The binder covers a surface of a YchJ-like middle NTF2-like domain-containing protein from Myxococcota where helices meet a set of β-strands. Aromatic and aliphatic side chains are interspersed there with polar and charged ones. The starting design is a 68-residue minibinder that meets this surface mainly through the loop between its second and third helices.

Target sequence, possibly one domain of the full protein: MAKGSRAKTCPCGSGEIYRACCAPFHAGAEPETLTALVRSRFAAFAMGDGAYLYRTTHPAHPLRARPKGAVVRELSSAKQRLRYRDLTVHAEQIDGDAGQALFTARVFERGRDVSFSELSDFARVDGGWRYLEGLTVPALDEAPASIEAFLETLE

Starting binder sequence: MKKEEIIEELKKLVEKKGYEEYFEALKKKVRAKLEAAEKGKKLIFSPMDPLYDIMSDIYYEVQEESEQ

A model of the two together, with the target as the first chain:
Amino acid sequence: MAKGSRAKTCPCGSGEIYRACCAPFHAGAEPETLTALVRSRFAAFAMGDGAYLYRTTHPAHPLRARPKGAVVRELSSAKQRLRYRDLTVHAEQIDGDAGQALFTARVFERGRDVSFSELSDFARVDGGWRYLEGLTVPALDEAPASIEAFLETLE
Amino acid sequence: MKKEEIIEELKKLVEKKGYEEYFEALKKKVRAKLEAAEKGKKLIFSPMDPLYDIMSDIYYEVQEESEQ
Repeated sequence: MAKGSRAKTCPCGSGEIYRACCAPFHAGAEPETLTALVRSRFAAFAMGDGAYLYRTTHPAHPLRARPKGAVVRELSSAKQRLRYRDLTVHAEQIDGDAGQALFTARVFERGRDVSFSELSDFARVDGGWRYLEGLTVPALDEAPASIEAFLETLE
Repeated sequence: MKKEEIIEELKKLVEKKGYEEYFEALKKKVRAKLEAAEKGKKLIFSPMDPLYDIMSDIYYEVQEESEQ
């Protein structure tokens, strides 16, 4: 398929057509897995979908203390400085209404490589998963064997 | 809105809405990254955190506080 075409390939890196991949979530559906949430948020960053990023950020996140309209506009403009190139989700784990996902993203900030690996924390509220925060390191060369293995590298 | 205006807005909301604990928790996370860097560990700010652009300003403020 055409590289870089949002009309055909989903920016999340799944290889699927956007309309059949992340579009339903951006239109209001709730991702049922943390992998889907991470992919749809990655796609939203790449496309400048600030409304989706706002909706999927936990109410306790400091972002929510600010006027929604201003936050959504700022989130929508991030794609002007950051290019989100690739995403690999390595693992997820869920315990009730709490969950974690481990992934690596290839991202460039005005040509500078700011690619990263992250263990993100999520919580379920209002019928959906919401991003809280992450433990973030420069992109790992090899996928960690598990979330536990990732955490051991941070000791 | 500029990074400095965002941080000032957050401080005002903390004073008015009782978010002091949450703002201090953000500073604690920035301190942990500073301490990790001093030990050669490479924790960084997440390009997928909505506050990515202003975390450097929080970083600066934490450094000023640690001098006290």

All structures and outcomes here are unverified predictions from a structural model, not measurements. Each mutant carries several substitutions in the binder and is compared with the parent sequence, meaning the best design up to that point.

The predicted outcome of Lys41→Leu and Pro50→Gln for engagement of the target is a loss. In the parent, Lys41 rests against target Leu154, and Pro50 fits among target Leu63, Leu75 and Tyr131. The mutant cannot be placed reliably. Glutamine may be too long and polar for the proline's hydrophobic surroundings, although either substitution could be responsible.

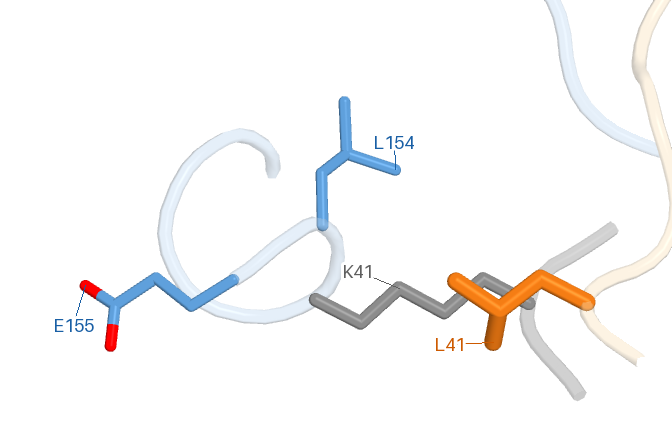
Lys41→Leu is overlaid on the parent pose near target Leu154 and Glu155, with the old side chain gray, the new one orange and target residues blue. These views use one predicted model apiece and draw its polar contacts as dashes; the text counts only contacts that most of the models share.

The binder is changed by Tyr19→Phe, Ile44→Glu and Phe45→Tyr, and what follows for predicted binding is impairment. Parent Tyr19 touches target Ala65, while Phe45 only grazes target Thr136. Ile44 forms a backbone-to-backbone hydrogen bond with target Thr136 and lies along Thr136, Val137 and Pro138. The mutant's position is uncertain, but a carboxylate plausibly suits this largely nonpolar stretch poorly.

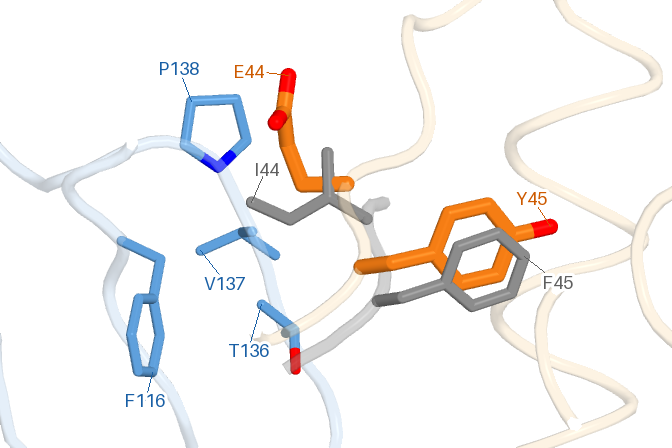
Ile44→Glu and Phe45→Tyr are shown with target Phe116, Thr136, Val137 and Pro138.

Against the parent sequence, Leu43→Gly with Asp49→Glu is predicted to lose on binding. Leu43 makes only marginal contact with target Thr136 and Val137, whereas Asp49 hydrogen-bonds to target His61 and Tyr131. No dependable pose emerges for the mutant. Glutamate keeps the charge but may overreach these partners, and glycine may loosen the loop.

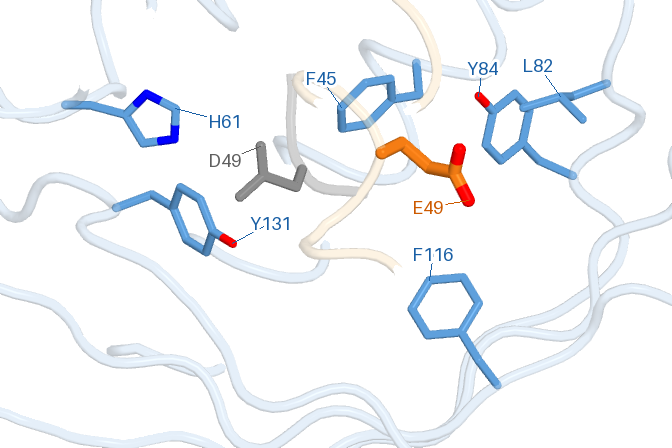
Asp49→Glu is shown with target residues including His61, Tyr84 and Tyr131.

The modelled outcome of Met1→Arg and Pro50→Trp is a loss of engagement. Met1 has no persistent contact with the target, so suspicion falls on position 50. The model does not settle on a complex, perhaps because an indole is too large for the space beside target Leu63, Leu75 and Tyr131.

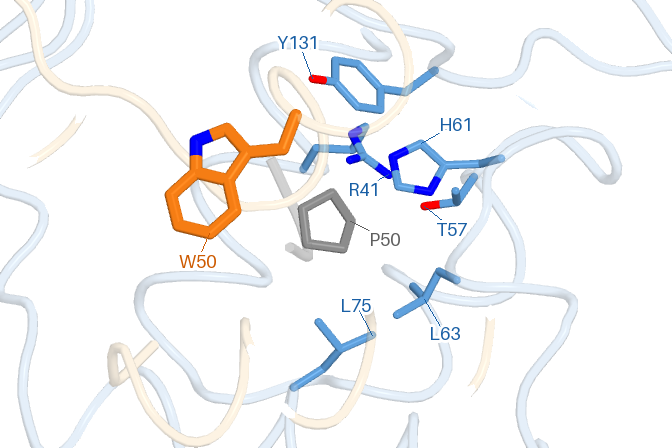
Pro50→Trp is overlaid on the parent pose near target His61, Leu63, Leu75 and Tyr131.

When the binder receives Leu10→Ala and Pro50→Arg, binding is expected to be impaired. Leu10 lies in the first helix without steady target contact, though shortening it could affect the binder's own fold. Arginine brings length and charge to the nonpolar site that Pro50 occupies and removes the ring's restraint on the loop. Either effect could explain why the mutant's placement is unreliable.

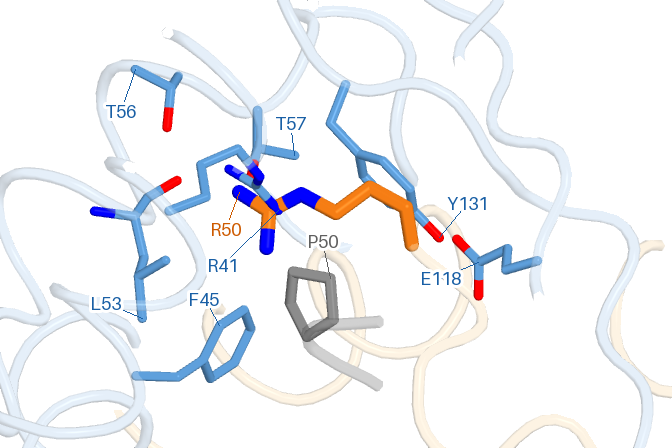
Pro50→Arg is overlaid on the parent pose near target Arg41, Thr57, Glu118 and Tyr131.

Compared with the parent, Glu9→Gln, Pro47→Val and Met48→Glu together are predicted to weaken binding. Glu9 only brushes target Arg66. Pro47 sits against target Val114 and Phe116, with its backbone hydrogen-bonded to target Tyr84. Met48 is surrounded by target Arg41, Phe42, Phe45, Phe103 and Phe116. The mutant has no well-defined pose, and burying a charge among those phenylalanines is probably costly despite the nearby arginine.

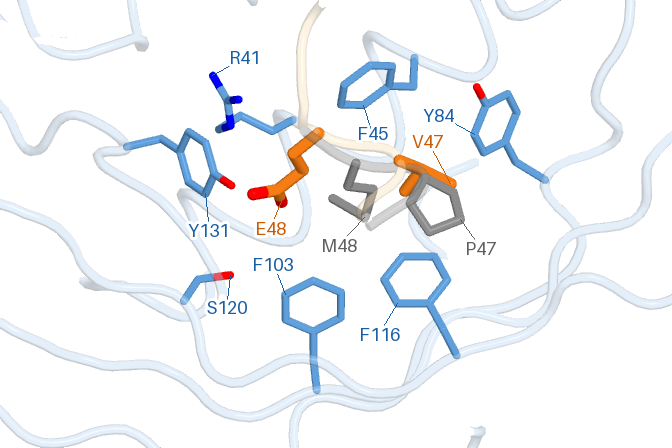
Met48→Glu and Pro47→Val are shown with target Arg41, Phe45, Tyr84, Phe103 and Phe116.

For Pro47→Glu and Pro50→Tyr, the computed outcome is a loss of engagement. Both prolines meet hydrophobic target residues in the parent, and both restrict the loop's backbone. Their replacements are larger and more flexible, which may be why the model cannot position this mutant with confidence.

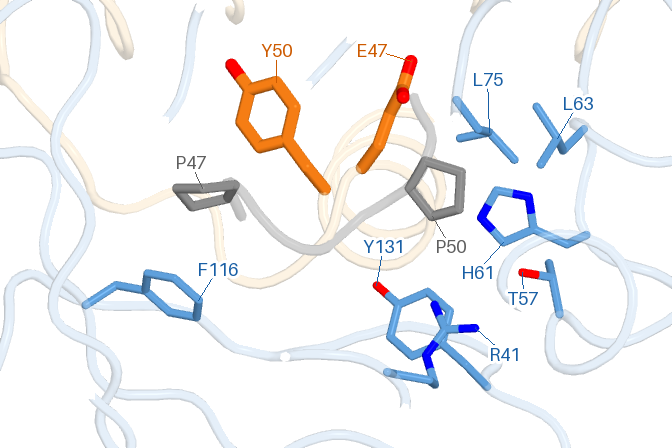
Pro50→Tyr and Pro47→Glu are overlaid on the parent pose near target Leu63, Leu75, Phe116 and Tyr131.

Introducing Tyr22→Leu, Leu43→Met and Pro47→Leu impairs predicted binding. Tyr22, in the second helix, lies against target Pro62 in the parent, and Leu43 is peripheral. The mutant's binding mode is unresolved. All three replacements are nonpolar, which suggests that hydrophobicity alone does not reproduce the fit of the original residues.

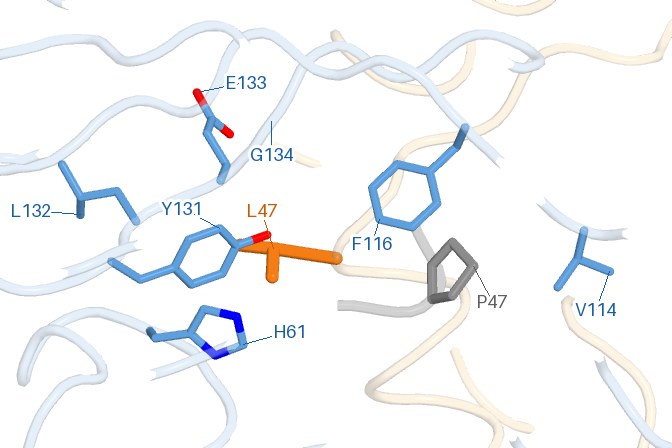
Pro47→Leu is overlaid on the parent pose near target Val114, Phe116 and Tyr131.

Against the parent sequence, Leu13→Glu, Lys41→Phe and Leu51→Arg are expected to lose on binding. In the parent, Leu13 touches target Arg66, Lys41 touches target Leu154, and Leu51 covers target His61 and Pro62. No reliable complex is obtained. Exchanging two leucines for charged residues may sacrifice nonpolar packing, even though glutamate could in principle pair with the target's arginine.

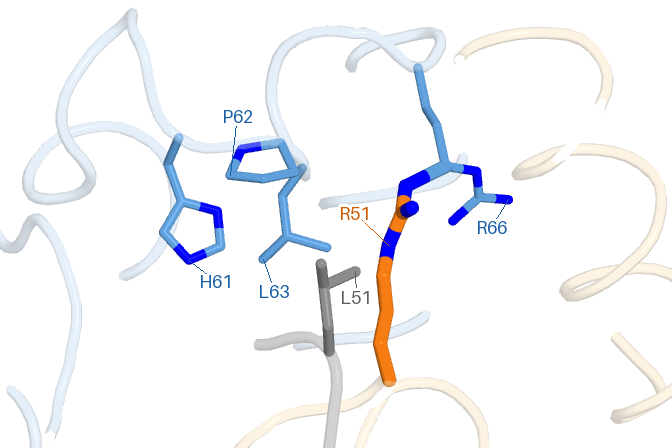
Leu51→Arg is shown with target His61, Pro62, Leu63 and Arg66.

The predicted result of Ile44→Asn, Asp49→Phe and Leu51→Asn is a loss of engagement. Two hydrophobic contact residues become polar, while position 49 loses the carboxylate that hydrogen-bonds to target His61 and Tyr131. The pose is again uncertain, and each of these reversals in character could contribute.

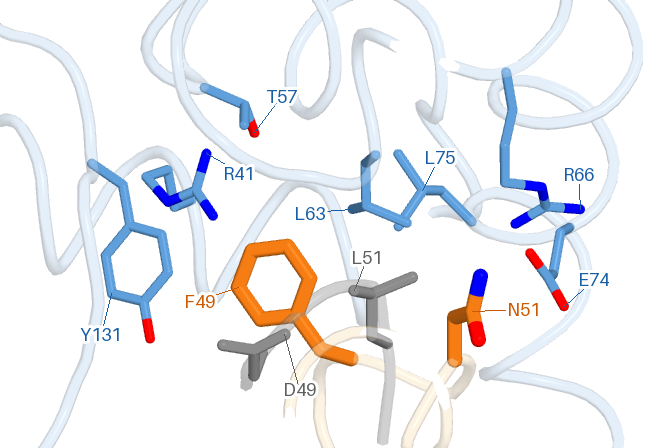
Asp49→Phe and Leu51→Asn are shown with target residues including Thr57, Leu63, Leu75 and Tyr131.

The binder is changed by Lys42→Val and Tyr60→Lys, and what follows for predicted binding is a large enhancement. Lys42 only skims target Thr136, Val137 and Pro138, whereas Val42 packs against Pro138. A β-branched residue may both suit the proline ring and favor an extended backbone beside the target strand. Position 60 has no steady contact before or after, but its share cannot be separated.

Elsewhere, binder Glu21 gains contact with target Ala65. Met48 loses contact with target Arg41, and Asp49 loses its hydrogen bond to target His61 and its packing on Tyr131, so the contacts only partly explain the gain. This mutant becomes the parent sequence.

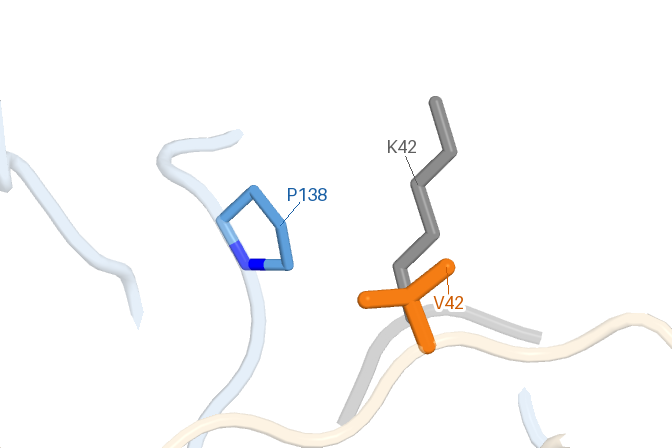
Lys42→Val is shown with target Pro138.

Against this parent, Ala25→Asp with Ile54→Asn is predicted to lose heavily on binding. Position 25 touches target Pro62 in both designs, but the mutant puts a charge against that nonpolar ring. Position 54 has no lasting target contact in either, so asparagine may instead disturb the binder's own packing. Binder Glu21 also loses contact with target Ala65, and binder Tyr52 no longer packs against target Glu109.

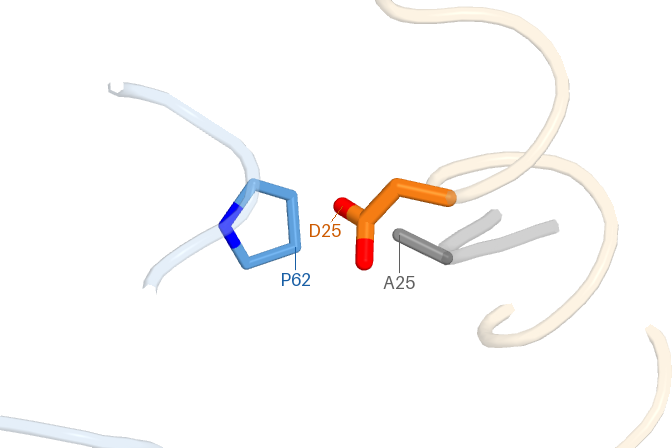
Ala25→Asp is shown with target Pro62.

The expected outcome of Lys33→Ile, Lys39→Arg and Asp53→Leu for engagement of the target is an improvement. Asp53 forms a salt bridge with target Arg81, whereas Leu53 nestles against target Ala78, Arg81 and Leu82. Covering this helical patch with a nonpolar side chain may be worth more than the ion pair. Arg39 reaches the backbone of target Leu154 with a hydrogen bond that lysine does not make, and position 33 stays out of contact.

The backbone of binder Gly18 also gains a hydrogen bond to target Arg66, and the Met48 contact with target Arg41 and the Asp49 bond to target His61 return. All three substitutions are carried forward, with the credit unassigned.

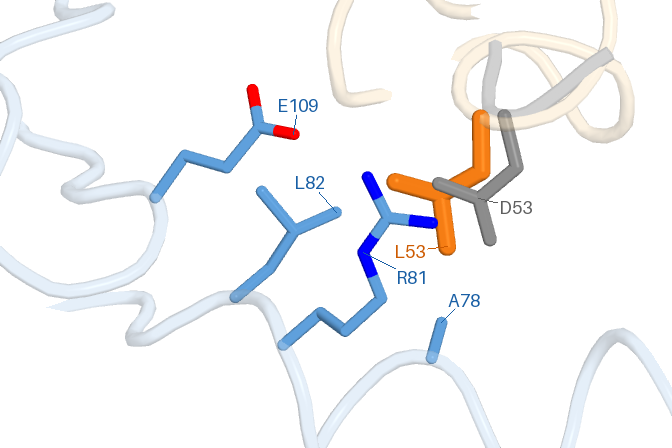
Asp53→Leu is shown with target Ala78, Arg81, Leu82 and Glu109.

With Leu43→Phe, Phe45→Leu and Pro50→Tyr, predicted binding is severely impaired. In the current parent, Leu43 contacts target Leu135 and Leu154, and Phe45 still only grazes target Thr136. Pro50 is enclosed by target Thr57, His61, Leu63, Leu75 and Tyr131. The mutant cannot be placed convincingly. Crowding is a reasonable inference, since every replacement tested at position 50 is larger than proline and occurs in a mutant that fares worse.

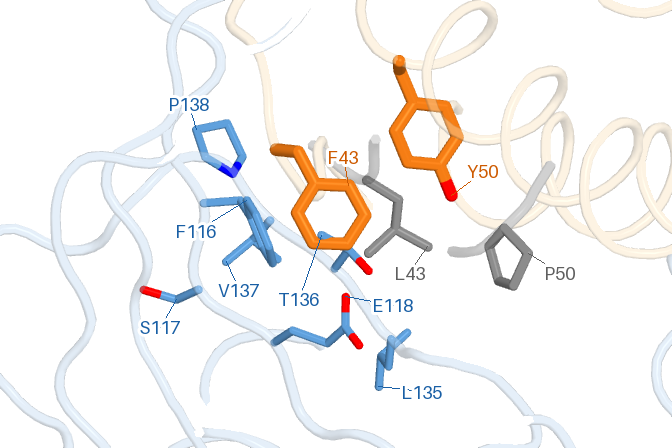
Leu43→Phe and Pro50→Tyr are overlaid on the parent pose, with target Phe116, Glu118, Leu135 and Thr136 among the residues drawn.

Relative to the parent sequence, Tyr52→Trp with Leu53→Ala is predicted to bind less well. Tryptophan keeps the contact with target Leu82 but lacks the hydrogen bond that tyrosine makes to target Glu109. Alanine gives up the leucine's packing on target Ala78, Arg81 and Leu82, retaining only a slight touch on Arg81. Binder Gly18 and Tyr19 also lose their contacts with target Arg66, as does Glu21 with target Ala65. Both the hydroxyl and the leucine's bulk may therefore matter.

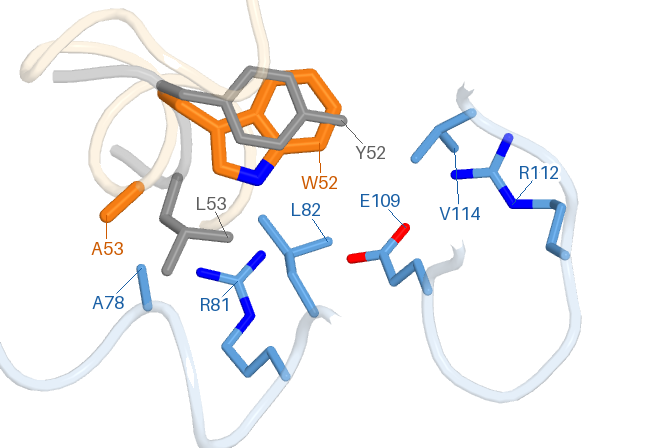
Tyr52→Trp and Leu53→Ala are shown with target Ala78, Arg81, Leu82 and Glu109.

The modelled outcome of Pro47→Ala and Asp57→Glu is a large loss of engagement. Ala47 retains the backbone hydrogen bond to target Tyr84 and the contact with Phe116, but touches target Val107 in place of Val114. Asp57 forms a salt bridge with target Arg81 while lying near the like-charged Glu109, and Glu57 makes no steady contact.

Binder Ser56 gains a hydrogen bond to target Arg81, but Asp49 loses its bonds to target His61 and Tyr131, and Met48 loses contact with target Arg41. These changes suggest that proline helps hold the neighboring loop residues in place, although the lost salt bridge may also count.

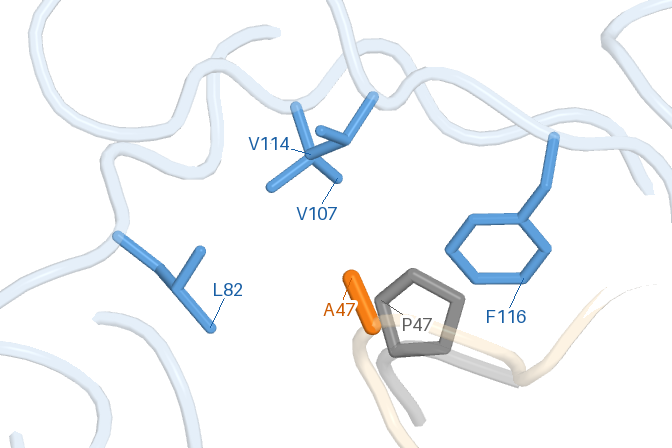
Pro47→Ala is shown with target Leu82, Val107, Val114 and Phe116.

The binder is changed by Tyr22→Met and Asp49→Asn, and the predicted consequence for binding is severe impairment. Parent Tyr22 now spans target Pro62, Leu63 and Arg66, a surface that a non-aromatic chain may cover less well. Asparagine keeps the size of Asp49 but alters its charge and hydrogen bonding toward target His61 and Tyr131. The mutant has no trustworthy pose. Together with the glutamate and phenylalanine mutants, it suggests that position 49 needs both short reach and a carboxylate.

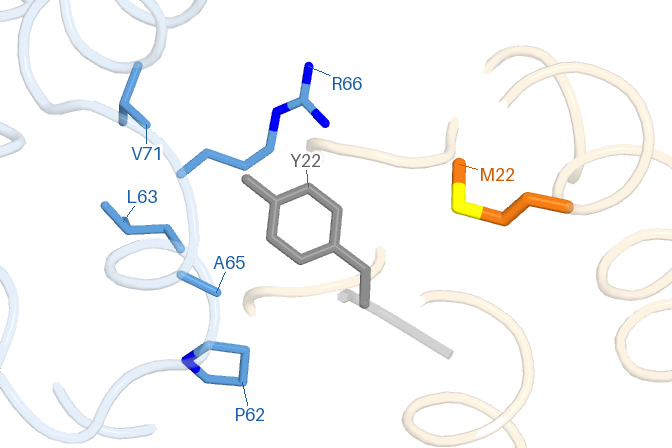
Tyr22→Met is overlaid on the parent pose near target Pro62, Leu63, Ala65 and Arg66.

Against the parent sequence, Lys2→Asn with Met55→Tyr is expected to win on binding. Position 2 has no steady target contact in either design. Met55 has none either, and Tyr55 only just reaches target Pro62. So slight a contact does not explain the gain, which could arise within the binder. The mutant becomes the parent sequence.

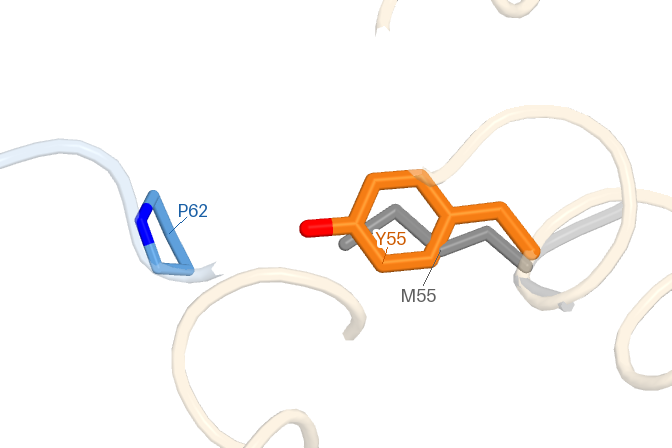
Met55→Tyr is shown with target Pro62.

The computed outcome of Ile44→Val and Lys60→Tyr for engagement of the target is a loss. Val44 preserves the backbone hydrogen bond to target Thr136 and the contacts with Thr136, Val137 and Pro138. Tyr60 adds a contact with target Arg110, and binder Tyr52 regains packing against target Glu109. The contacts thus do not account for the decline. Valine may fill its site less completely, or lysine may be preferable at position 60, as the earlier gain with Tyr60→Lys would also allow.

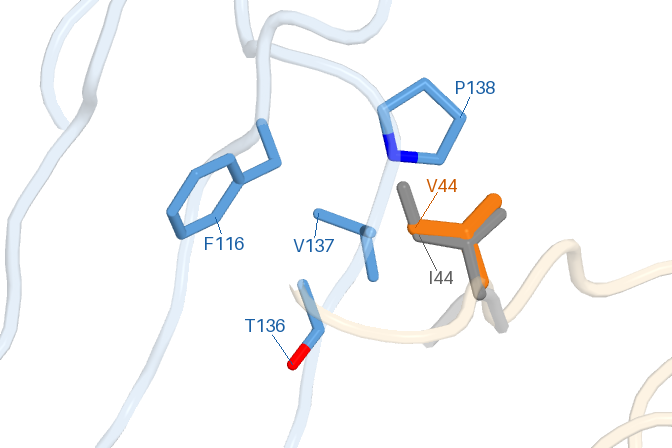
Ile44→Val is shown with target Phe116, Thr136, Val137 and Pro138.

The best design overall carries Lys2→Asn, Lys33→Ile, Lys39→Arg, Lys42→Val, Asp53→Leu, Met55→Tyr and Tyr60→Lys. Its interface is modelled with confidence, and it is predicted to bind far better than the starting design.

Final binder sequence: MNKEEIIEELKKLVEKKGYEEYFEALKKKVRAILEAAERGKVLIFSPMDPLYLIYSDIYKEVQEESEQ

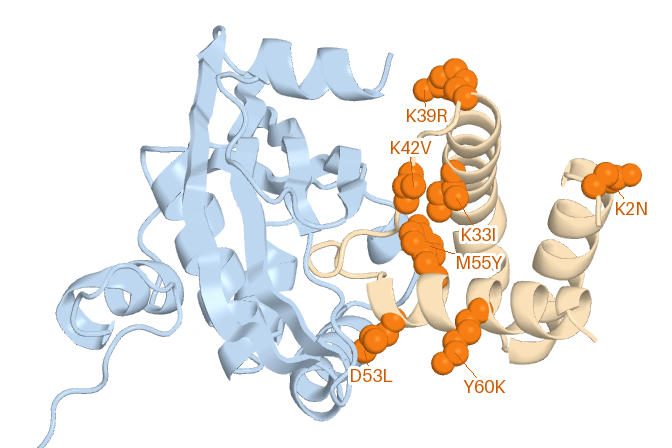
The final complex is shown with the target pale blue, the binder pale orange and the side chains that differ from the start as orange spheres.

For this target, the predictions favor a binder whose central loop keeps a precise shape. Ile44 pairs with the target strand at Thr136, Ser46 hydrogen-bonds to target Glu118, and Met48 supplies a flexible nonpolar chain to the target's phenylalanine cluster. Prolines are favored at positions 47 and 50, aspartate at 49 facing target His61 and Tyr131, and leucine at 51 over target Pro62.

Around that loop, the predictions favor valine at binder position 42 against target Pro138, leucine at 43 against target Leu135, and arginine at 39 reaching the backbone of target Leu154. The second helix offers an aromatic Tyr22 and a small Ala25 to target Pro62. The third offers Tyr52 to target Glu109, Leu53 to the patch around target Leu82, and Asp57 to target Arg81.

The models argue against enlarging position 50, replacing either proline or Asp49, and placing polar or charged groups at positions 25, 44, 48 and 51. Because no substitution is tested alone, these preferences remain inferences from combined changes.